The starting design is a 94-residue minibinder that lies across a putative pterin-4-alpha-carbinolamine dehydratase from a Bacteroidota bacterium. Its helices cover a largely hydrophobic helical face of the target, and a short strand near its C terminus pairs with a target strand.

Target: MQRYQPEEVQQRLVFYPEWRYQEGALVREYEFADFLEAWGFLTQIALLAERHNHHPEIWTVYHRVRLRWSTHEAGGVTEKDFTLVEEADRVYASFARGRT

Starting design: PSSEFSEEEFEEMPPEMREQFLEAAQYGIDNRPDFAKLLRDDDDDDDDDDDDDDEEILDLIERASRRYGWLIKAAFLAANNPEPYKDGIYLKPD

Predicted structure:
């Protein structure tokens, strides 16, 4: 229930440089090698969201996925959002490690 | 929003897509040890068995299928027929 002030959000975002703080939410777009990877990622995000009972806004087109995390009952960003940011990035990392 | 869907269009996932969702979820668990740990809720050491973990994971899959199944279906349809979905598919679950 503890909403972070914008300054606190920005301080924490130093550890998540691909994420942006936009309009009370944490936002990142992920890019995948193809649709099947994006689809697999979406499936895993769905499972994580259910495990935490905390759900993102999702936008997806082909191999691109955008996630937006906020805590509606707090009116902003909370520790719950950063937990999901961390875990979503860990899921993504296993898709991305073989592309370089 | 150009990607809005009515709830009536997505009230139930087709059996073939439900099976693909389950297969993708299980593949992720089996091949991604870090992901499997994220799904487990046992910070306290308890005597849970594989059976208990399997039941919890299956319950997660069922609940995720109900909430996200229409998104997963729409994304799959977009892969087959991209032009109606060129602006993307948007979900706001709550």
């Amino acid at each position: 229930m503890q909403r972070y002030q914008p300054e606190e959000v920005q301080q924490r975002l130093v550890f998540y440089p691909e994420w942006r703080y936009q309009e009370g939410a944490l936002v990142r777009e992920y890019e995948f090698a193809d649709f099947l990877e994006a689809w697999g990622f979406l499936t895993q995000i769905a499972l994580l969201a259910e495990r935490h009972n905390h759900h993102p806004e999702i936008w997806t087109v082909y191999h691109r996925v955008r996630l937006r995390w906020s805590t509606h009952e707090a009116g902003g960003v909370t520790e719950k959002d950063f937990t999901l940011v961390e875990e979503a990035d860990r899921v993504y990392a296993s898709f991305a490690r073989g592309r370089t | 929003p150009s990607s809005e869907f009515s709830e009536e269009e997505f009230e139930e996932m087709p059996p073939e897509m439900r099976e693909q969702f389950l297969e993708a979820a299980q593949y992720g668990i089996d091949n991604r040890p870090d992901f499997a740990k994220l799904l487990r809720d046992d910070d306290d050491d308890d005597d849970d068995d594989d059976d208990d973990d399997d039941e919890e994971i299956l319950d997660l899959i069922e609940r995720a299928s109900r909430r996200y199944g229409w998104l997963i279906k729409a994304a799959f349809l977009a892969a087959n027929n991209p032009e109606p979905y060129k602006d993307g598919i948007y979900l706001k679950p709550d």

The binder's F35, L39 and I61 gather around target L47, its R63 and R67 form salt bridges with target E50, and its I89 and L91 make backbone hydrogen bonds with target T60 and I58. All structures and binding effects here are computed, not measured, and reflect how a structure prediction model judges the interface. Replacements are always in the binder, and each variant is compared with the reference, the best design so far.

The first variant combines F21->Y, R32->W and I61->T. F21 rests on target T43, R32 hydrogen-bonds to target S94 and touches F95, and I61 lies against target L47. The variant ranks worse, and the model cannot place it reliably. Threonine may be too polar beside a leucine, but the three effects cannot be separated.

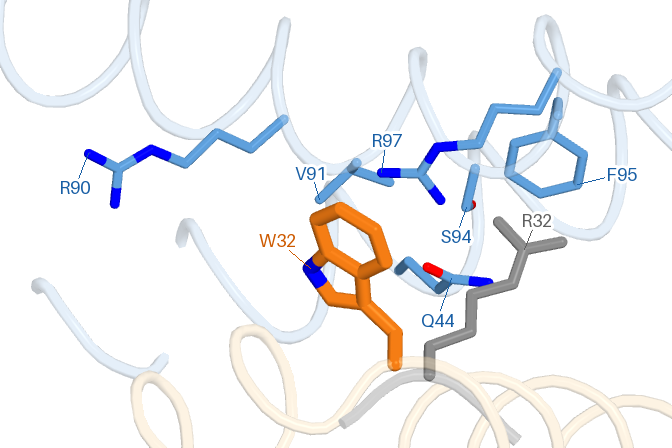
R32->W near target V91, S94 and F95, with the old side chain gray, the new one orange and target residues blue. Each close-up shows one of several predicted models, with close polar atoms joined by dashes; some don't hold up in repeat predictions, and the text doesn't count them.

A78->L enlarges a residue in the binder's fourth helix that only grazes target Y62. This is predicted to weaken binding. No dependable pose emerges, so a lack of room for leucine is only a guess.

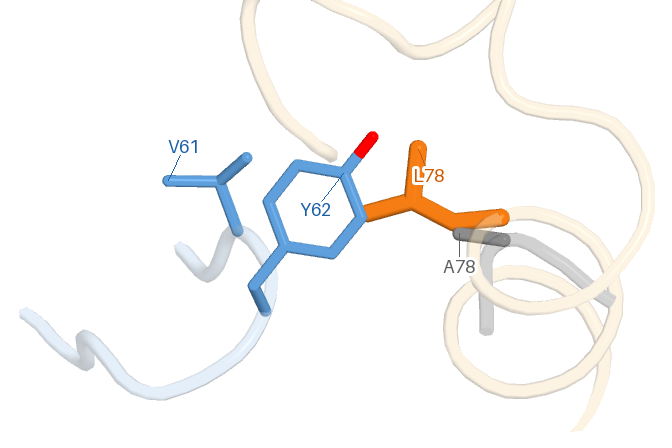
A78->L beside target V61 and Y62.

Next come I61->L, at the contact with target L47, and F76->L, at a residue that brushes target F35 and W39. The modelled interaction gets weaker, and the binder's placement is uncertain. Both replacements stay hydrophobic, so shape may matter at one or both sites.

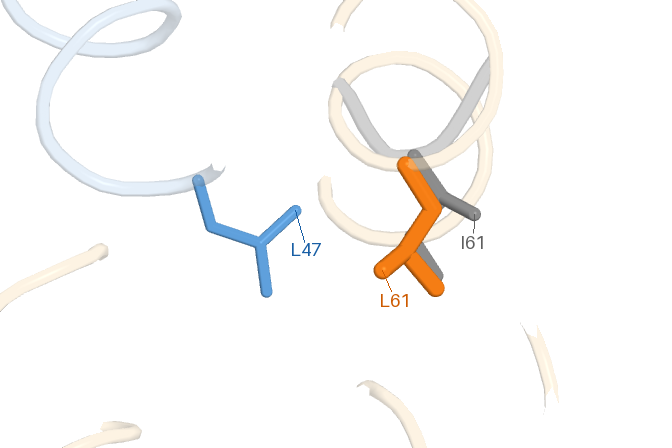
I61->L next to target L47.

R32->Y, A64->I and I72->T alter residues that meet, respectively, target S94 and F95, target A46, and target W39 and L42. The variant ranks far worse, with no trustworthy pose. Isoleucine could crowd the close approach to A46, while threonine offers the tryptophan less nonpolar surface.

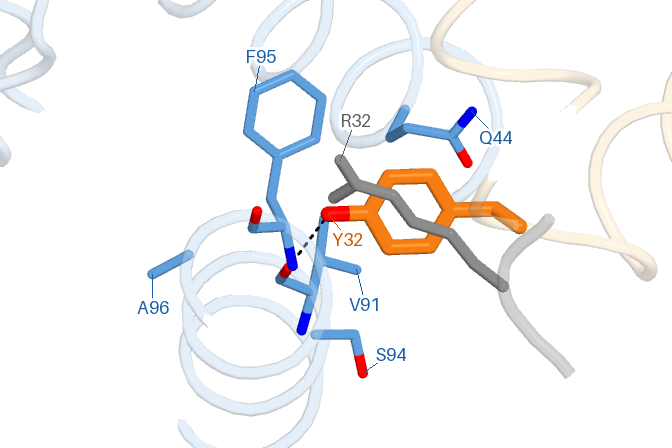
R32->Y near target Q44, S94 and F95.

In the binder's strand, Y90->L and L91->Y swap two neighbours. Y90 hydrogen-bonds to target E57 and leans on E57 and W59, while L91 pairs with the backbone of target I58. The swap is predicted to strengthen binding and becomes the reference. L90 retains only the W59 contact, Y91 keeps the pairing and adds packing against I58, and binder F76 settles onto target F35. The extra nonpolar contact plausibly outweighs the lost hydrogen bond.

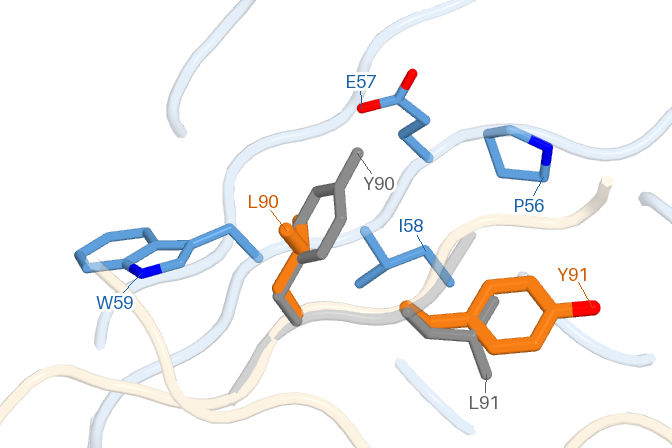
Y90->L and L91->Y along target E57, I58 and W59.

G28->Y adds a ring to the binder's second helix, where glycine hardly reaches target Q44. By the model, this variant is more likely to bind, and it is carried forward. Y28 covers target G40 and Q44, although binder R32 leaves target F95 and binder L38 loses its backbone hydrogen bond to target R51. Having no side chain, G40 probably leaves a hollow that the ring can fill.

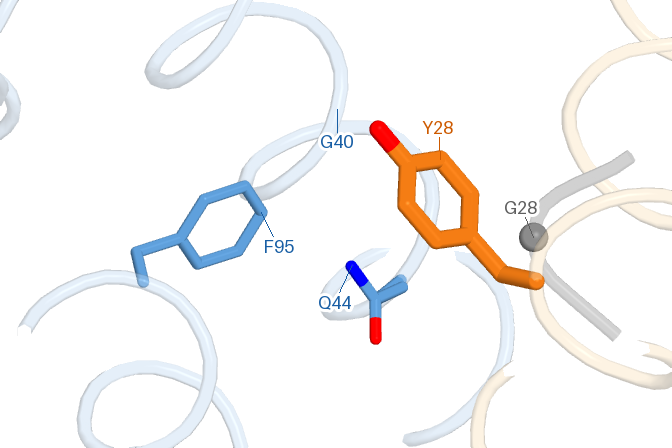
G28->Y facing target G40, Q44 and F95.

F21->V shrinks the residue on target T43, and P93->T replaces a proline lying on target H55, P56 and E57. The pair ranks worse. V21 scarcely reaches T43, T93 holds only H55, and binder Y91 stops packing on target I58. Thinner coverage at both sites is the likely cost.

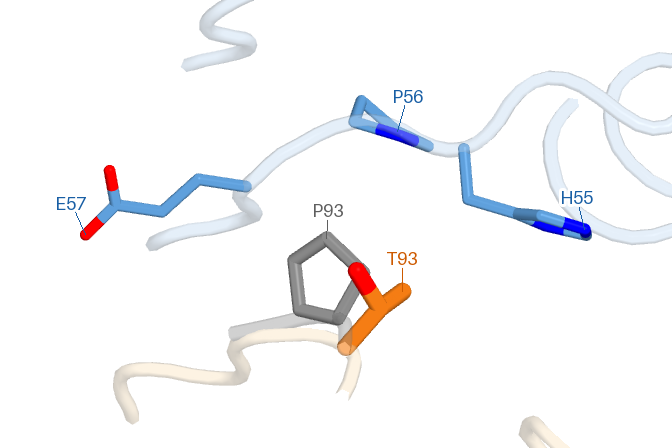
P93->T beside target H55, P56 and E57.

Y28->F removes the hydroxyl from the ring over target G40 and Q44. Predicted binding is about the same, so the reference keeps tyrosine. F28 covers the same residues plus target T43, suggesting that the hydroxyl contributes little.

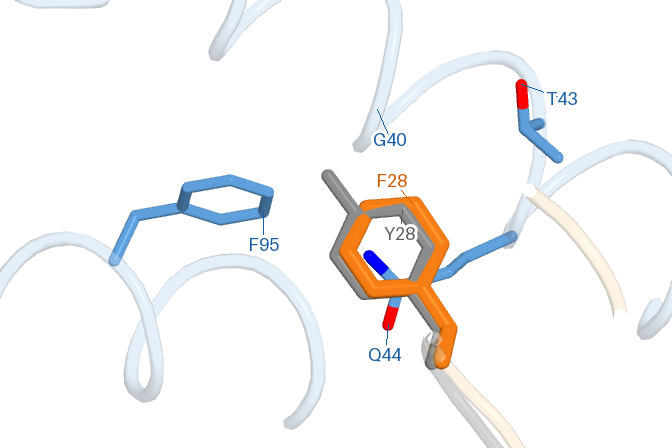
Y28->F over target G40, T43 and Q44.

Y28->M changes that ring again, together with R40->V, at a backbone hydrogen bond to target R51, and I72->K, against target W39. The modelled interaction weakens. M28 and K72 keep their partners, but V40 loses the hydrogen bond. That loss, or a charge in nonpolar surroundings at position 72, could be responsible.

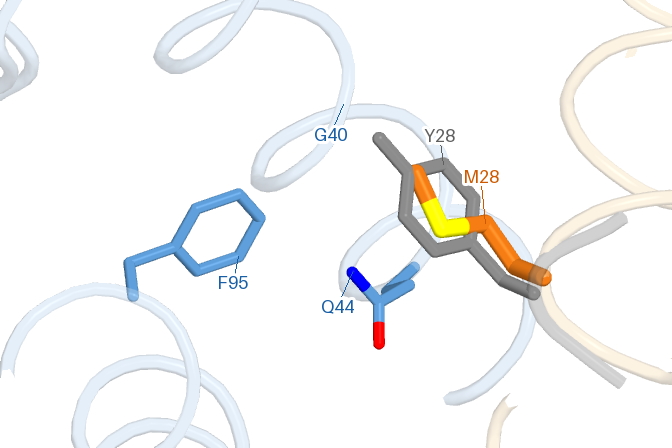
Y28->M facing target G40 and Q44.

D87->V, G88->Y and Y91->R act in and just before the binder's strand. D87 makes a backbone hydrogen bond to target W59, G88 skims target W59 to V61, and Y91 pairs and packs with target I58. This variant is much less likely to bind, by the model. V87 touches W59, but Y88 and R91 make only glancing contact, and the backbone bonds to W59, I58 and T60 disappear. The strand pairing seems to have come undone.

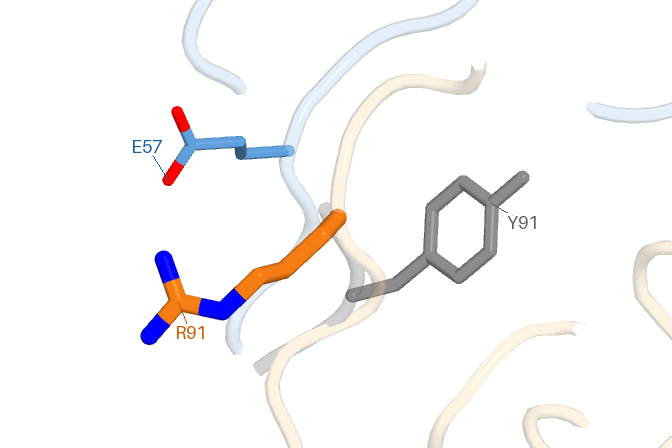
Y91->R near target E57, with the old binder laid onto the new pose.

A24->T, F35->K and I89->M involve the binder's contact with target W39, its ring on target Q44, L47 and L48, and its backbone link to target T60. Binding is predicted to weaken greatly. M89 keeps its link and adds packing, but T24 makes little contact and K35 finds no stable partner. Trading a ring among leucines for a charge is a plausible cause.

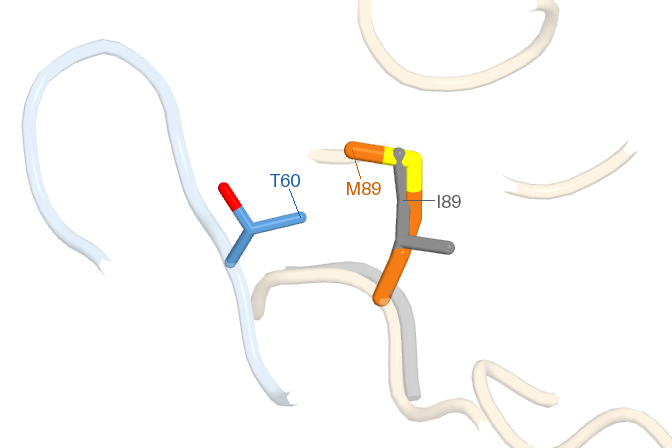
I89->M beside target T60.

G88->W puts a large side chain on the loop glycine that skims target W59, T60 and V61. The variant ranks about level and is not kept. W88 packs against those residues and target E29 and R64, while binder D87 loses its backbone hydrogen bond to W59. Gain and loss may cancel.

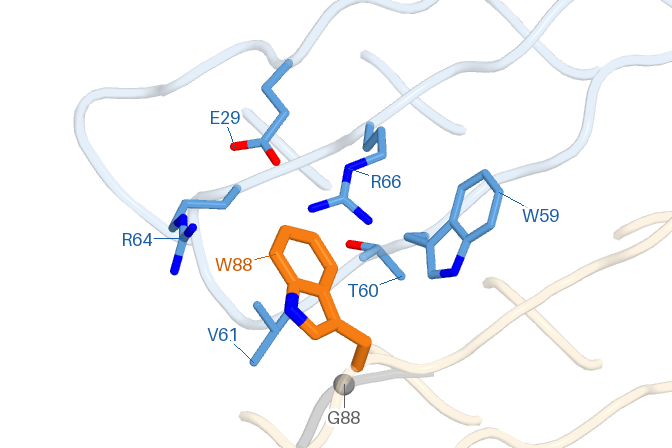
G88->W among target E29, W59, T60, V61 and R64.

R32->I removes a side chain bonded to target S94, while F35->T and L39->E replace residues lying on target L47 and L48. The result ranks worse. Neither T35 nor E39 holds on to the target, and the binder shifts, bringing I32 to target R51 and H52. Polar groups probably cannot anchor it on the leucines.

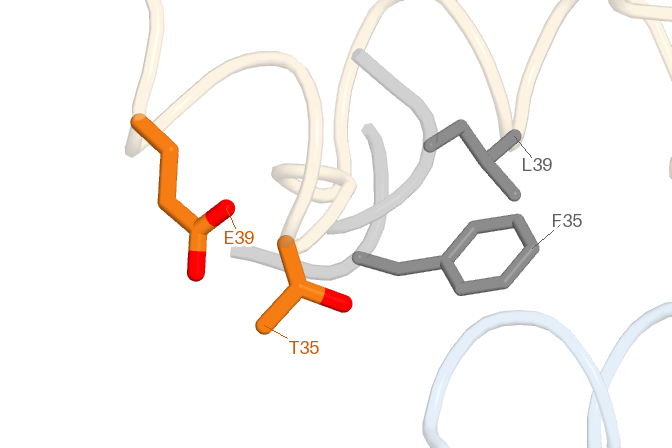
F35->T and L39->E, with the old binder laid onto the new pose and no target residue close enough to draw.

R32->N changes the partner of target S94, and L38->M changes a residue on target L48 and E87. The modelled interaction is essentially unchanged, and the reference stays. N32 hydrogen-bonds to target Q44 and S94, and M38 extends to target R90. Both appear to be adequate stand-ins.

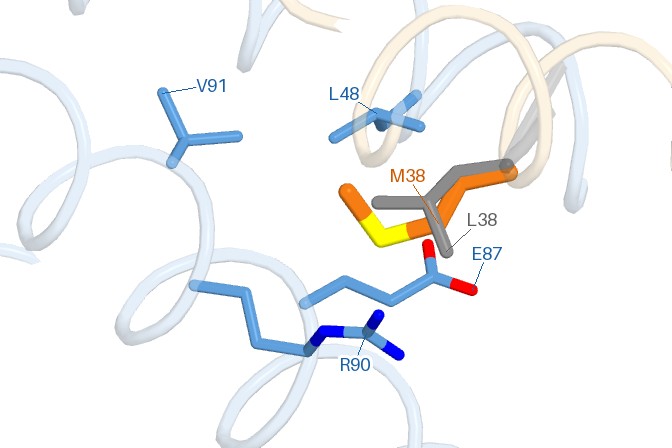
L38->M among target L48, E87 and R90.

R32->N, at target S94, is then paired with D41->G, in a loop that just brushes target R51. The ranking hardly moves, and neither is adopted. N32 again bonds to Q44 and S94, and G41 remains marginal, so neither original charge seems essential.

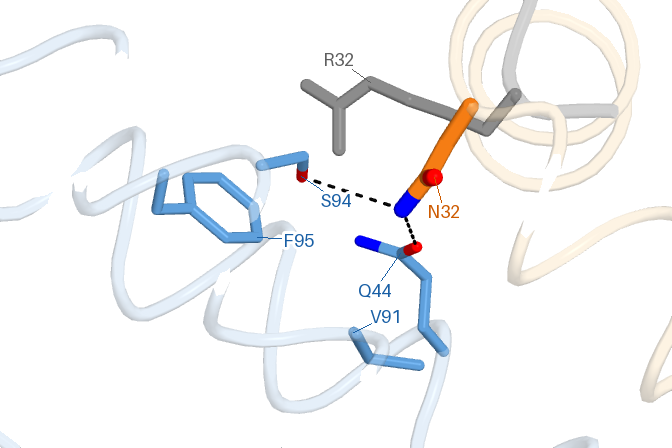
R32->N near target Q44 and S94.

F35->Y adds a hydroxyl to the ring on target Q44, L47 and L48, and P93->Q replaces the proline on target H55, P56 and E57. The variant ranks far worse. Y35 keeps only L48, Q93 keeps only H55, and binder Y28 loses target G40. A hydroxyl may fit poorly among the leucines, though the missing proline could matter as much.

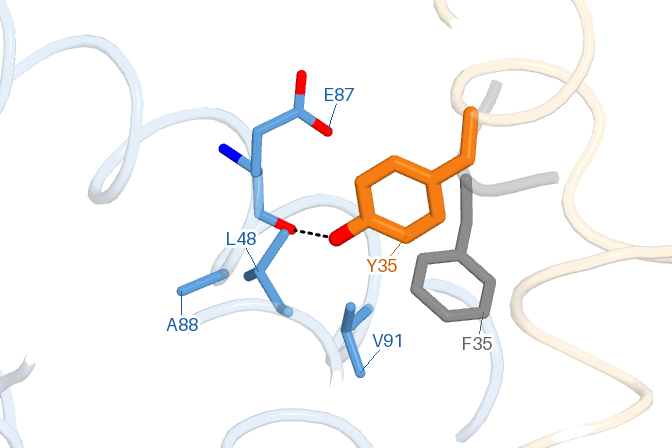
F35->Y near target L48, E87 and V91, with the old binder laid onto the new pose.

A24->Q, L38->M and L71->F alter residues touching target W39, target L48 and E87, and target I58, respectively. Together they are predicted to strengthen binding, and all enter the reference. Q24 packs on target W39 and T43 and hydrogen-bonds to both, using the backbone of W39. M38 trades L48 for target R90 and makes a backbone hydrogen bond to target R51, while F71 spans target L42, I58 and T60. Since M38 appeared earlier in a neutral pair, the glutamine's bonds and the ring's wider reach are likelier explanations, but neither is tested alone.

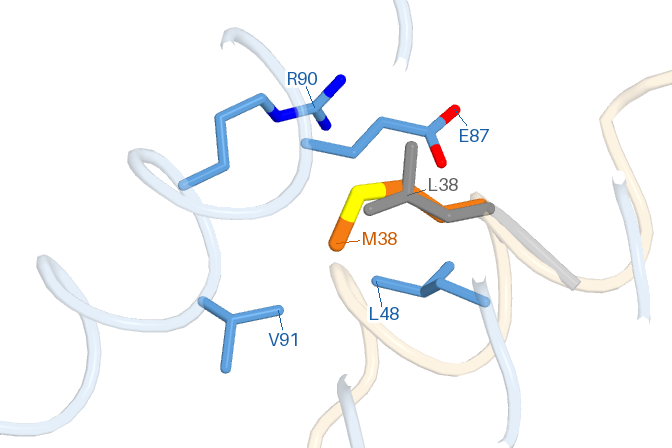
L38->M near target L48, E87 and R90.

F35->I, D42->Q and F76->K change the binder's contacts with target Q44, L47 and L48, with target R51, and with target F35 and W39. The model finds this variant less likely to bind. I35 only grazes the target, Q42 has no lasting contact, and K76 stays against the two aromatic rings. Isoleucine may be too short to do the work of phenylalanine, and lysine may be ill suited to its nonpolar neighbours.

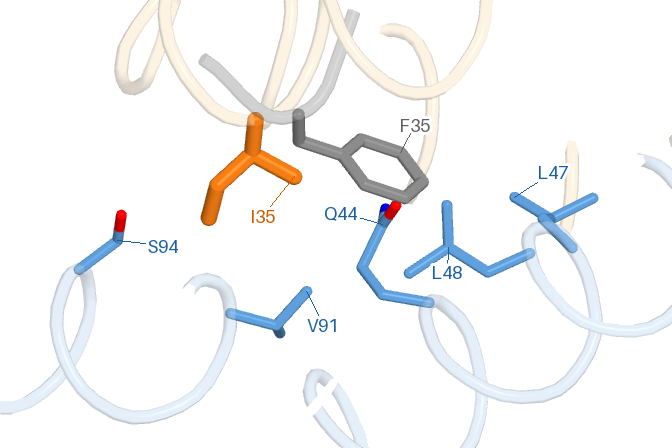
F35->I near target Q44, L47, L48 and V91.

The best design overall carries A24->Q, G28->Y, L38->M, L71->F, Y90->L and L91->Y. It ranks far better than the start, and its interface is predicted with confidence.

Final design: PSSEFSEEEFEEMPPEMREQFLEQAQYYIDNRPDFAKMLRDDDDDDDDDDDDDDEEILDLIERASRRYGWFIKAAFLAANNPEPYKDGILYKPD

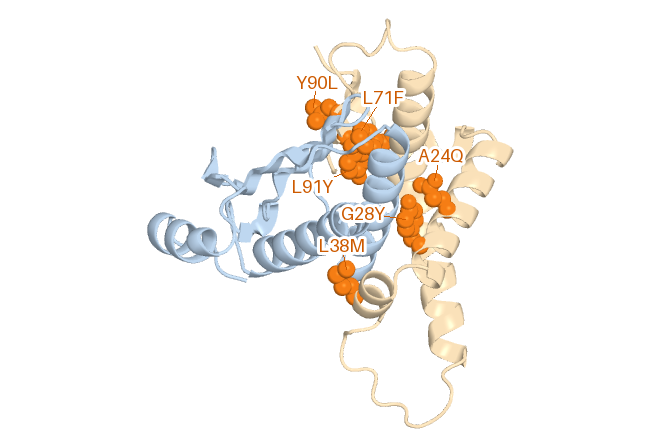
The final complex, with the target pale blue, the binder pale orange and side chains that differ from the start as orange spheres.

For this target, the predictions favor broad hydrophobic coverage with polar contacts at its edges. Binder F35, L39 and I61 cover the patch around target L47 and L48, and F71, I72 and F76 cover target F35, W39, L42 and I58. An aromatic ring at binder position 28, over target G40, has the most direct support. The favored design also has glutamine at 24 bonding to target W39 and T43, arginines at 63 and 67 facing target E50, and leucine at 90 and tyrosine at 91 in a strand paired with target I58 to T60. Binder position 32 tolerates asparagine, and 88 tolerates tryptophan.

The predictions argue against leucine at binder position 78, against disturbing the strand pairing, and against polar or charged side chains on the hydrophobic patches. Every variant that replaces binder F35, I61, I72, F76 or P93 ranks worse, so these are best retained, although each was changed only alongside other residues.